# Shaping a minibinder for an ESX-1 secretion-associated protein

The target is an ESX-1 secretion-associated protein from Actinomycetota, or possibly one domain of it.

Target sequence: MLVHVEPDDLAAAGHRMSGDGPRLRALAQLISGCGVAGRRACPGAPALGQALAALGERGSAAISTLAVATDTLAAGLGDAGRRYGDVEDRLAVMGRRVIG

Starting binder: MSEEEKEFKKSNLSEESRKQLEKNLEVLEFVKGQLEELAKIAKESGNEESYKQTVYAINITDEMIDIIKRAL

Structure prediction before any mutation:
Amino acid sequence: MLVHVEPDDLAAAGHRMSGDGPRLRALAQLISGCGVAGRRACPGAPALGQALAALGERGSAAISTLAVATDTLAAGLGDAGRRYGDVEDRLAVMGRRVIG
Amino acid sequence: MSEEEKEFKKSNLSEESRKQLEKNLEVLEFVKGQLEELAKIAKESGNEESYKQTVYAINITDEMIDIIKRAL
């Protein structure tokens, strides 16, 4: 007997991860906003403002990439769970069909 | 000013600039806390790639926090 993978376990993993993507995007917006607001707040210290803007953009991009990867993984796990369940159902049906 | 460039050290910030940076600091600390929670979840789930990416984001957030604290 090979490793058994229950479709519900894969679907549950996908659902747990689906909330992380939107959460990460909200965090990306917050860090980007801090960079923009920091640049605007420091007209007398342009190097500081530019550093905050640059870091805010880098942080936002990093978190957004993570959010996309998280969404993709969550969707893939959900699909895998449905496909495993579908395959198991098909195999059971095919076995019964042998009798005609 | 000293011979050294002090771009990120204590500056003569206006009161308005100081208040905005203090607000940014509060938001960034919140972001860091949320990312740390997500990093813990990724580590406990064995998702090493997600963990490393989240730590990278935490480090950027920490750098923003640090340069603001130096300017205040």
């Amino acid at each position: 007997m090979l490793v058994h993978v229950e479709p519900d376990d894969l679907a549950a993993a996908g659902h747990r991860m689906s909330g992380d993507g939107p959460r990460l995007r909200a965090l990306a917006q917050l860090i980007s906003g801090c960079g923009v607001a920091g640049r605007r707040a420091c007209p007398g210290a342009p190097a500081l403002g530019q550093a905050l803007a640059a870091l805010g953009e880098r942080g936002s991009a990093a978190i957004s990439t993570l959010a996309v990867a998280t969404d993709t993984l969550a969707a893939g796990l959900g699909d895998a769970g449905r496909r495993y369940g579908d395959v198991e159902d098909r195999l059971a049906v095919m076995g019964r069909r042998v009798i005609g | 000013m000293s011979e050294e460039e002090k771009e990120f050290k204590k500056s003569n910030l206006s009161e308005e600039s100081r208040k905005q940076l203090e607000k940014n600091l509060e938001v960034l600390e919140f972001v860091k806390g949320q990312l740390e929670e997500l990093a813990k979840i990724a580590k406990e789930s064995g998702n090493e790639e997600s963990y490393k990416q989240t730590v990278y984001a935490i480090n950027i957030t920490d750098e923003m926090i640090d340069i603001i604290k130096r300017a205040l």

The site is mostly helical and rich in hydrophobic side chains, among them target Leu27, Ile31, Leu52, Leu55 and Leu66. Glycines and alanines sit between these, along with charged residues such as Asp20, Arg23 and Arg58. The binder, a 72-residue minibinder, meets this surface mainly through the second and third of its three helices.

Every structure and binding outcome here comes from computational prediction, not measurement. All mutations are in the binder, and each variant is built on and compared with the baseline, the best design so far.

## 1. Ile60→Leu

Problem: Is Ile60→Leu predicted to make this binder stickier to the target?

Solution: No, about equally sticky. On helix 3, isoleucine lies against target Leu55, Arg58 and Gly59, and leucine keeps only the latter two. These equally sized hydrophobic side chains seem interchangeable here. The baseline stays.

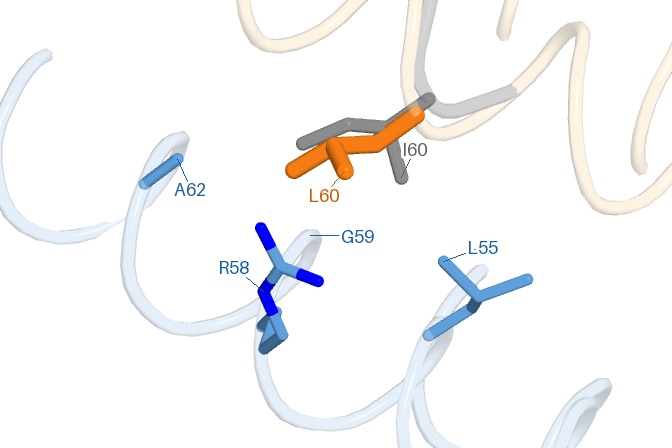
Ile60→Leu near target Leu55, Arg58 and Gly59, with the old side chain gray, the new one orange and target residues blue. Only one of the repeated predictions is pictured each time, with dashes for its possible hydrogen bonds; some don't hold up in repeat predictions, and the text doesn't count them.

## 2. Met64→Phe

Problem: State whether Met64→Phe is favourable or unfavourable for predicted binding.

Solution: Favourable, by a large margin. On helix 3, methionine reaches target Ile31, Cys34, Leu52, Leu55 and Gly56. Phenylalanine keeps these and adds Gly35. Glycines leave room on a helix surface, which a flat, rigid ring probably fills better than a flexible chain. Binder Glu63 also gains a salt bridge to target Arg58, though binder residues 60, 67 and 68 lose some packing. This becomes the baseline.

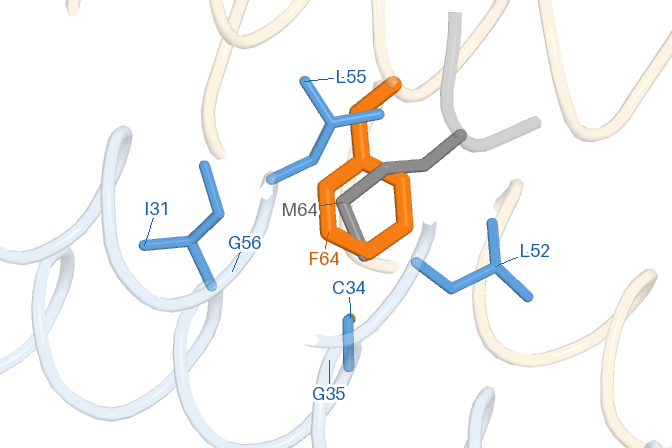
Met64→Phe among target Ile31, Cys34, Gly35, Leu52, Leu55 and Gly56.

## 3. Glu7→Arg, Gln53→Lys, Ile67→Val

Problem: Is the variant with Glu7→Arg, Gln53→Lys and Ile67→Val a weaker or stronger partner for the target?

Solution: Stronger, the prediction suggests. On helix 3, Lys53 keeps glutamine's contacts with target Thr65 and Leu66 and adds Ala69, plausibly through its long hydrocarbon stem. Val67 trades target Leu48 for Leu52 and Leu55. Position 7, on helix 1, has no steady contact either way. The credit cannot be divided, and all three mutations enter the baseline.

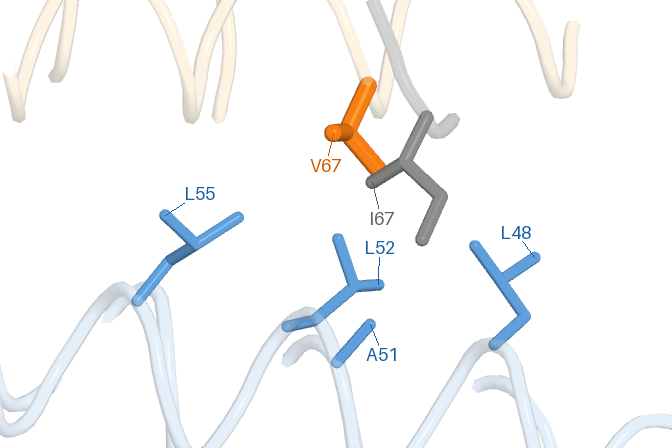
Ile67→Val beside target Leu48, Leu52 and Leu55.

## 4. Lys23→Val, Val67→Tyr, Ala71→Ile

Problem: How do Lys23→Val, Val67→Tyr and Ala71→Ile alter the way the binder recognises the target?

Solution: Predicted recognition worsens sharply. Yet contacts grow: Tyr67 adds target Leu48 and Ala51, Ile71 adds Leu52, and position 23, previously free, meets target Arg97. The binder also shifts, so the bulkier end of helix 3 may be displacing it. The variant is dropped.

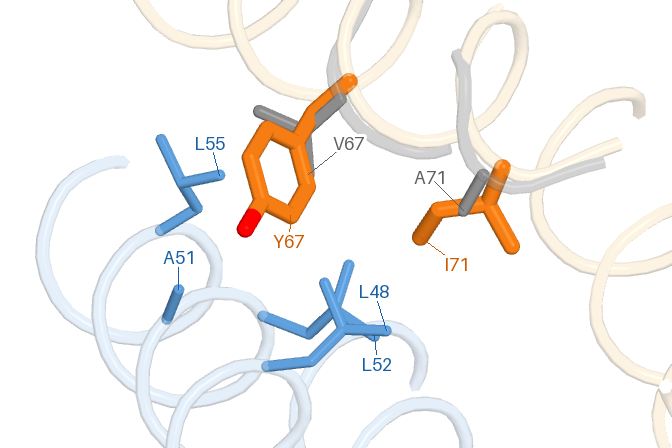
Val67→Tyr and Ala71→Ile near target Leu48, Ala51, Leu52 and Leu55, with the old binder laid onto the new pose.

## 5. Leu21→Met, Leu28→Phe, Lys53→Glu

Problem: Are Leu21→Met, Leu28→Phe and Lys53→Glu expected to increase affinity for the target?

Solution: No; a large decrease is expected. In the baseline, Leu21 rests on target Ala41, Leu28 on Ile31 and Cys34, and Lys53 on the patch around Leu66. The variant has no reliable placement, so its contacts cannot be read and no single mutation can be blamed. The baseline holds.

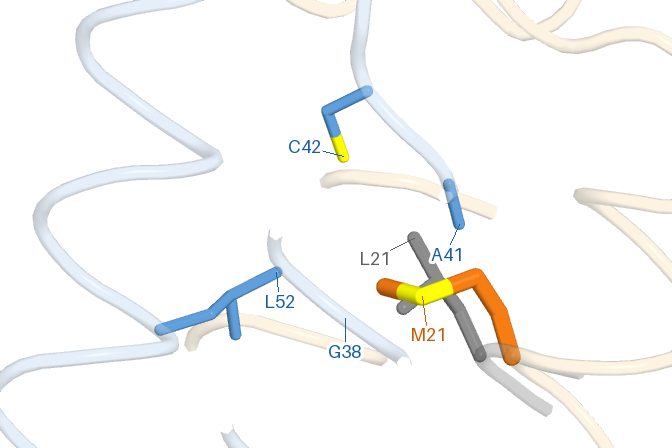
Leu21→Met near target Gly38, Ala41 and Cys42.

## 6. Tyr56→Glu, Asp62→Ser, Phe64→Met

Problem: Are Tyr56→Glu, Asp62→Ser and Phe64→Met predicted to make the binder stickier?

Solution: No, much less sticky. Met64 loses the ring's contacts with target Gly35 and Leu52, and binder Glu63 loses its salt bridge. Glu56 only grazes target Ala62, where tyrosine packs, while position 62 stays out of contact. Removing the ring is the likeliest cause, given variant 2. Nothing is kept.

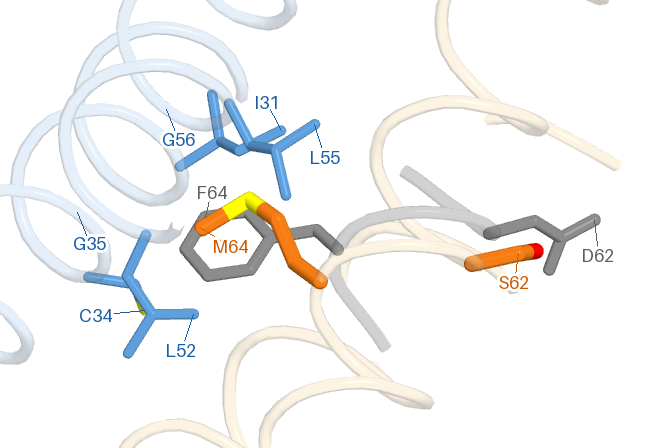
Phe64→Met and Asp62→Ser, with target Ile31, Gly35, Leu52 and Leu55.

## 7. Leu28→Phe

Problem: State whether Leu28→Phe alone is favourable or unfavourable for predicted binding.

Solution: Strongly unfavourable. Leucine on helix 2 fits against target Ile31 and Cys34, whereas with phenylalanine the complex cannot be modelled with confidence. The ring probably lacks room, since binder Phe64 packs on the same residues. This mutation could by itself account for variant 5. Leu28 stays.

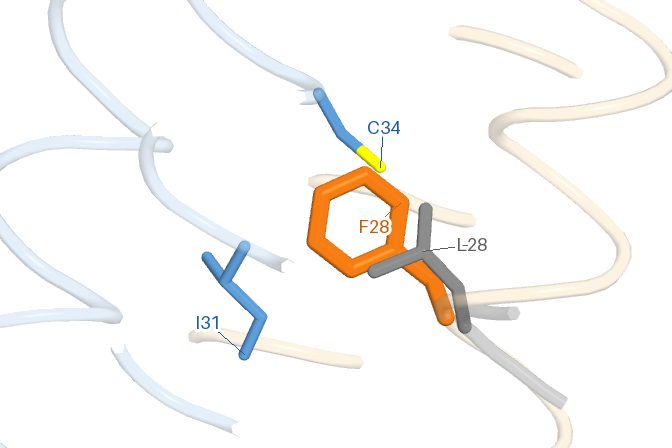
Leu28→Phe beside target Ile31 and Cys34.

## 8. Leu21→Gln, Asn24→Tyr, Glu37→Pro

Problem: Is the variant with Leu21→Gln, Asn24→Tyr and Glu37→Pro a weaker or stronger partner?

Solution: Much weaker, by prediction, with no dependable binding arrangement. All three sit on helix 2. In the baseline, Leu21 contacts target Ala41, Asn24 hydrogen-bonds to the backbone of target Cys34, and Glu37 pairs with target Arg23. Proline may disrupt the helix, but added polarity at 21 or bulk at 24 could also matter. The baseline stands.

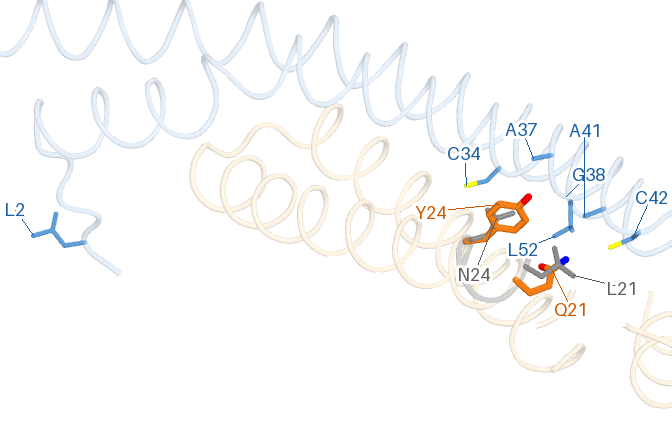
Asn24→Tyr and Leu21→Gln near target Cys34, Ala37, Ala41 and Cys42.

## 9. Ser17→Asn, Leu28→Asp, Val67→Ala

Problem: How do Ser17→Asn, Leu28→Asp and Val67→Ala alter recognition of the target?

Solution: Modelled recognition worsens greatly. Asn17 preserves serine's hydrogen bond to the backbone of target Ala41. However, Asp28 scarcely reaches target Ile31 and Cys34, and Ala67 draws back from Leu52 and Leu55. Thinner packing and a charge beside a hydrophobic surface are plausible causes. The mutations are discarded.

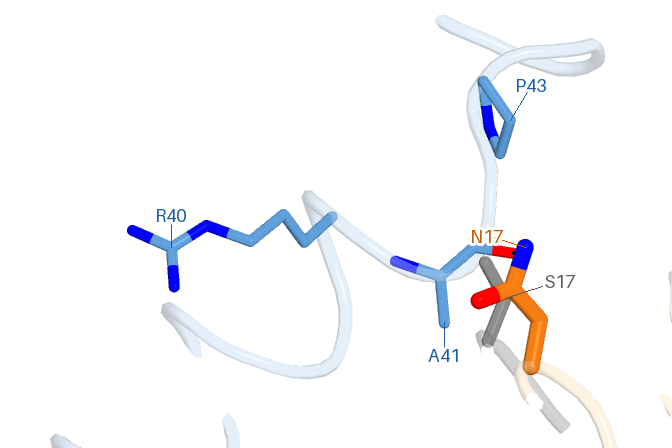
Ser17→Asn near target Arg40, Ala41 and Pro43.

## 10. Leu13→Ala

Problem: Is Leu13→Ala expected to increase affinity?

Solution: No; a large decrease is expected. This loop leucine only brushes target Ala41 and Cys42, and alanine makes no steady contact. Farther off, binder Lys53 loses target Leu66. These small changes explain little; perhaps leucine supports the binder's own fold. Leu13 stays.

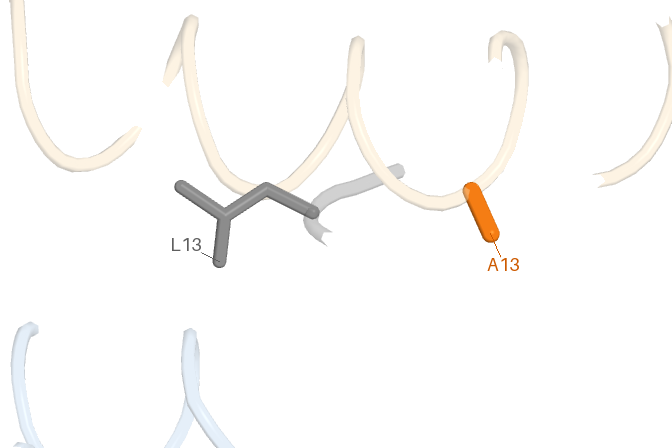
Leu13→Ala, with the old binder laid onto the new pose and no target residue close enough to draw.

## 11. Leu13→His, Ile68→Val, Ala71→Arg

Problem: Are Leu13→His, Ile68→Val and Ala71→Arg predicted to make the binder stickier?

Solution: No, far less sticky, and its position becomes uncertain. Baseline Ala71 rests on target Leu48, an awkward neighbour for a long, charged arginine, while Ile68 only skims target Leu52. Replacing Leu13 is also suspect after variant 10. The baseline is unchanged.

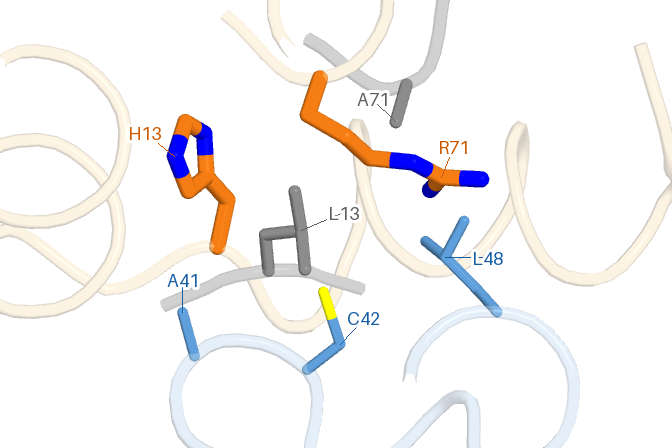
Ala71→Arg and Leu13→His, with target Ala41, Cys42 and Leu48.

## 12. Leu35→Ala, Glu37→Phe, Ser50→Ala

Problem: State whether Leu35→Ala, Glu37→Phe and Ser50→Ala together are favourable or unfavourable for predicted binding.

Solution: Very unfavourable. Helix 2 loses both Leu35's packing on target Ile63 and Glu37's salt bridge to target Arg23. The binder moves, and Ala50, whose predecessor hardly reaches target Leu66, settles on Leu73. The new contacts apparently cannot replace the old, and the variant is set aside.

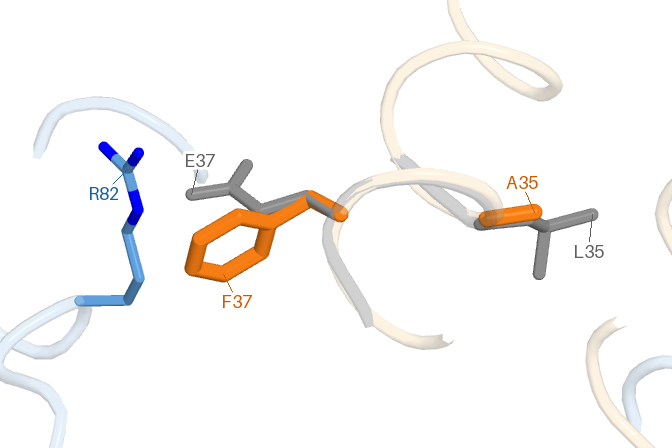
Glu37→Phe and Leu35→Ala, with target Arg82 and the old binder laid onto the new pose.

## 13. Ala57→Val, Glu63→Lys, Ile68→Val

Problem: Is the variant with Ala57→Val, Glu63→Lys and Ile68→Val a weaker or stronger partner?

Solution: Much weaker in the model, which finds no convincing placement. Lysine replaces the glutamate that pairs with target Arg58, so attraction may turn into repulsion. Ala57 lightly touches target Ala62 and Ile63, where valine could crowd, and Ile68 has only slight contact to lose. The causes remain entangled, and the baseline stays.

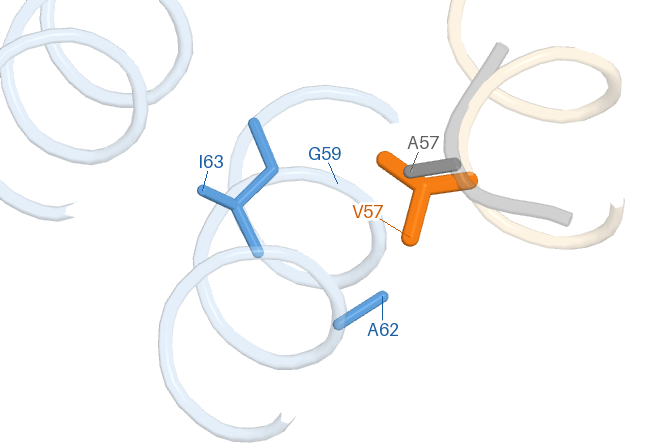
Ala57→Val near target Gly59, Ala62 and Ile63.

## 14. Ser50→Phe

Problem: How does Ser50→Phe alter recognition of the target?

Solution: Predicted recognition worsens. Serine, early in helix 3, hardly meets target Leu66, whereas phenylalanine packs against Met17, Leu66, Ala69 and Thr70. The added contacts do not explain the decline, though the ring may be too bulky to sit comfortably. It is not kept.

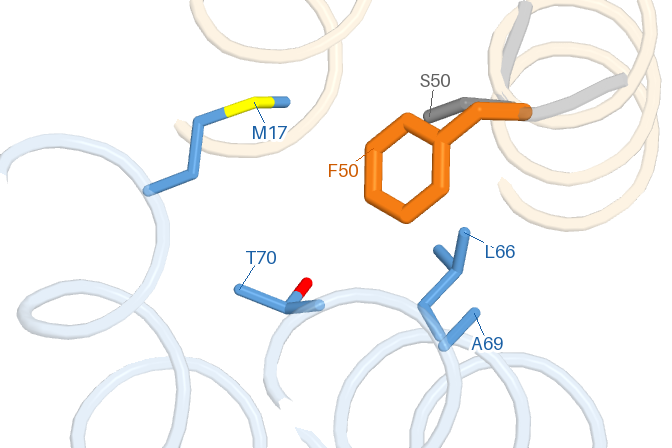
Ser50→Phe against target Met17, Leu66, Ala69 and Thr70.

## 15. Glu4→Leu, Asn24→Ile, Ser50→Val

Problem: Are Glu4→Leu, Asn24→Ile and Ser50→Val expected to increase affinity?

Solution: Yes, an increase is expected. Ile24 gives up the hydrogen bond to target Cys34 but packs on both Cys34 and Ala37. Val50 reaches target Ala69, Thr70 and Leu73, and binder Asn47 also gains Leu73. Position 4 makes no steady contact before or after. Compact hydrophobic side chains seem to suit both patches, although neither is tested alone. This becomes the baseline.

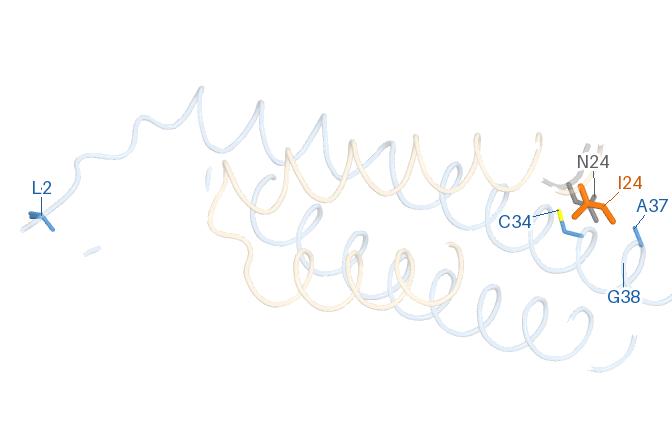
Asn24→Ile beside target Cys34, Ala37 and Gly38.

## 16. Gln20→Gly, Val27→Lys, Tyr56→Asn

Problem: Are Gln20→Gly, Val27→Lys and Tyr56→Asn predicted to make the binder stickier?

Solution: No, about equally sticky. Gly20 loses target Ala41, and Asn56 retains only a trace of contact with target Ala62. Lys27 keeps valine's partners, target Leu30 and Cys34, presumably using its hydrocarbon stem. These positions seem tolerant, but the baseline stays.

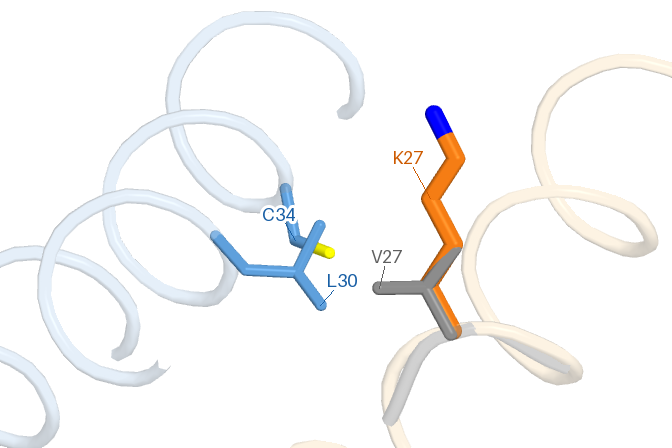
Val27→Lys beside target Leu30 and Cys34.

## 17. Leu38→Phe, Ile41→Val, Ile60→Leu

Problem: State whether Leu38→Phe, Ile41→Val and Ile60→Leu are favourable or unfavourable for predicted binding.

Solution: Neither; the set looks neutral. Late in helix 2, Phe38 keeps target Leu24 and Leu66 and adds Asp20 and Thr70. Position 41 trades a faint touch on target Met17 for one on Arg16, and position 60 keeps its contacts. There seems to be room for a ring at 38, without evident reward. Nothing is carried forward.

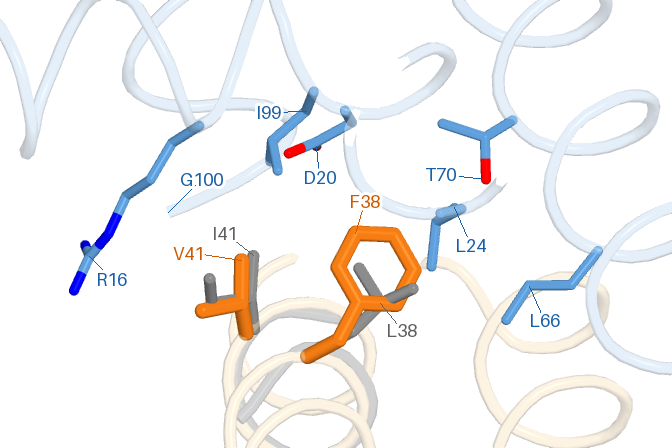
Leu38→Phe and Ile41→Val near target Arg16, Asp20, Leu24, Leu66 and Thr70.

## 18. Ser17→Trp, Leu38→Lys, Asn47→Glu

Problem: Is the variant with Ser17→Trp, Leu38→Lys and Asn47→Glu a weaker or stronger partner?

Solution: Apparently neither, as modelled. Lys38 keeps leucine's packing, forms a salt bridge with target Asp20 and hydrogen-bonds to Thr70. Trp17 adds packing on target Ala41 and Cys42, and Glu47 stays on target Leu73. Lost contacts at binder Val50 and Ile68, or the cost of stripping water from charges, may offset these gains. The baseline holds.

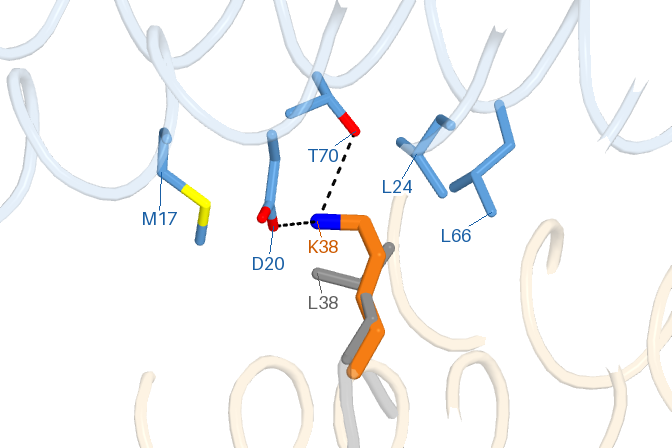
Leu38→Lys near target Asp20, Leu24, Leu66 and Thr70.

## 19. Gln20→Ala, Ile24→Phe, Phe64→Met

Problem: How do Gln20→Ala, Ile24→Phe and Phe64→Met alter recognition of the target?

Solution: Predicted recognition worsens sharply. Met64 loses target Cys34, Gly35 and Leu52, and binder Glu63 again loses its salt bridge. Phe24 adds target Gly38 and Ala41, while Ala20 loosens from Ala41. Losing the ring at 64 probably dominates, although bulk at 24 may contribute. The variant is dropped.

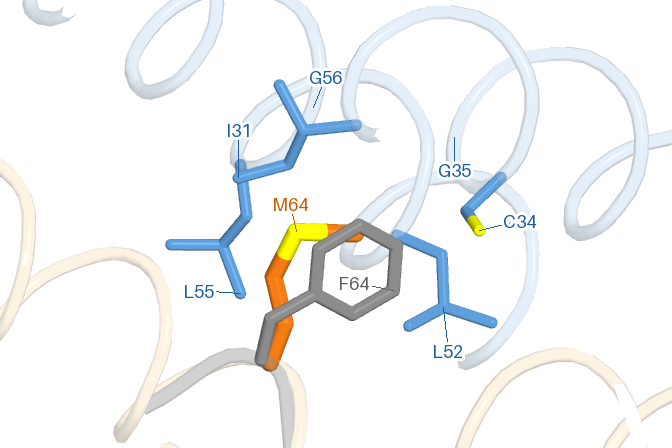
Phe64→Met among target Ile31, Cys34, Gly35, Leu52, Leu55 and Gly56.

## What the target wants

The best design is variant 15, which carries Glu4→Leu, Glu7→Arg, Asn24→Ile, Ser50→Val, Gln53→Lys, Met64→Phe and Ile67→Val. Its interface is modelled with confidence, and its predicted binding is far better than the starting binder's.

Final sequence: MSELEKRFKKSNLSEESRKQLEKILEVLEFVKGQLEELAKIAKESGNEEVYKKTVYAINITDEFIDVIKRAL

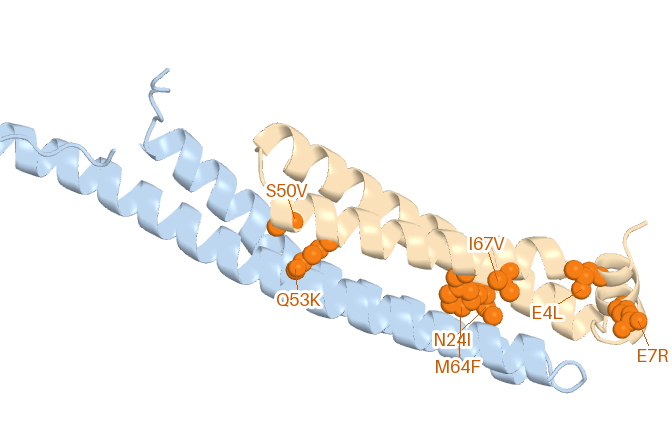
The whole final complex, with the target pale blue, the binder pale orange and side chains that differ from the start as orange spheres.

The predictions favour a hydrophobic interface on binder helices 2 and 3. The clearest preferences are phenylalanine at 64, lying over target Gly35 and Gly56, and leucine at 28, against target Ile31 and Cys34. Leucine at 13 also matters, despite its slight contact.

On the less direct evidence of combined mutations, they favour compact hydrophobic residues at binder positions 24, 50 and 67, lysine at 53, leucine at 21 and 35, and alanine at 71. They also favour glutamates at 37 and 63, facing target Arg23 and Arg58. Binder positions 27, 38 and 60 appear more forgiving.

The predictions argue against phenylalanine at 28 or 50 and methionine at 64 and, less certainly, against charge at 28, proline in helix 2 and bulk at the end of helix 3. Extra contacts alone do not reliably improve predicted binding; each side chain seems to need the right size for its patch.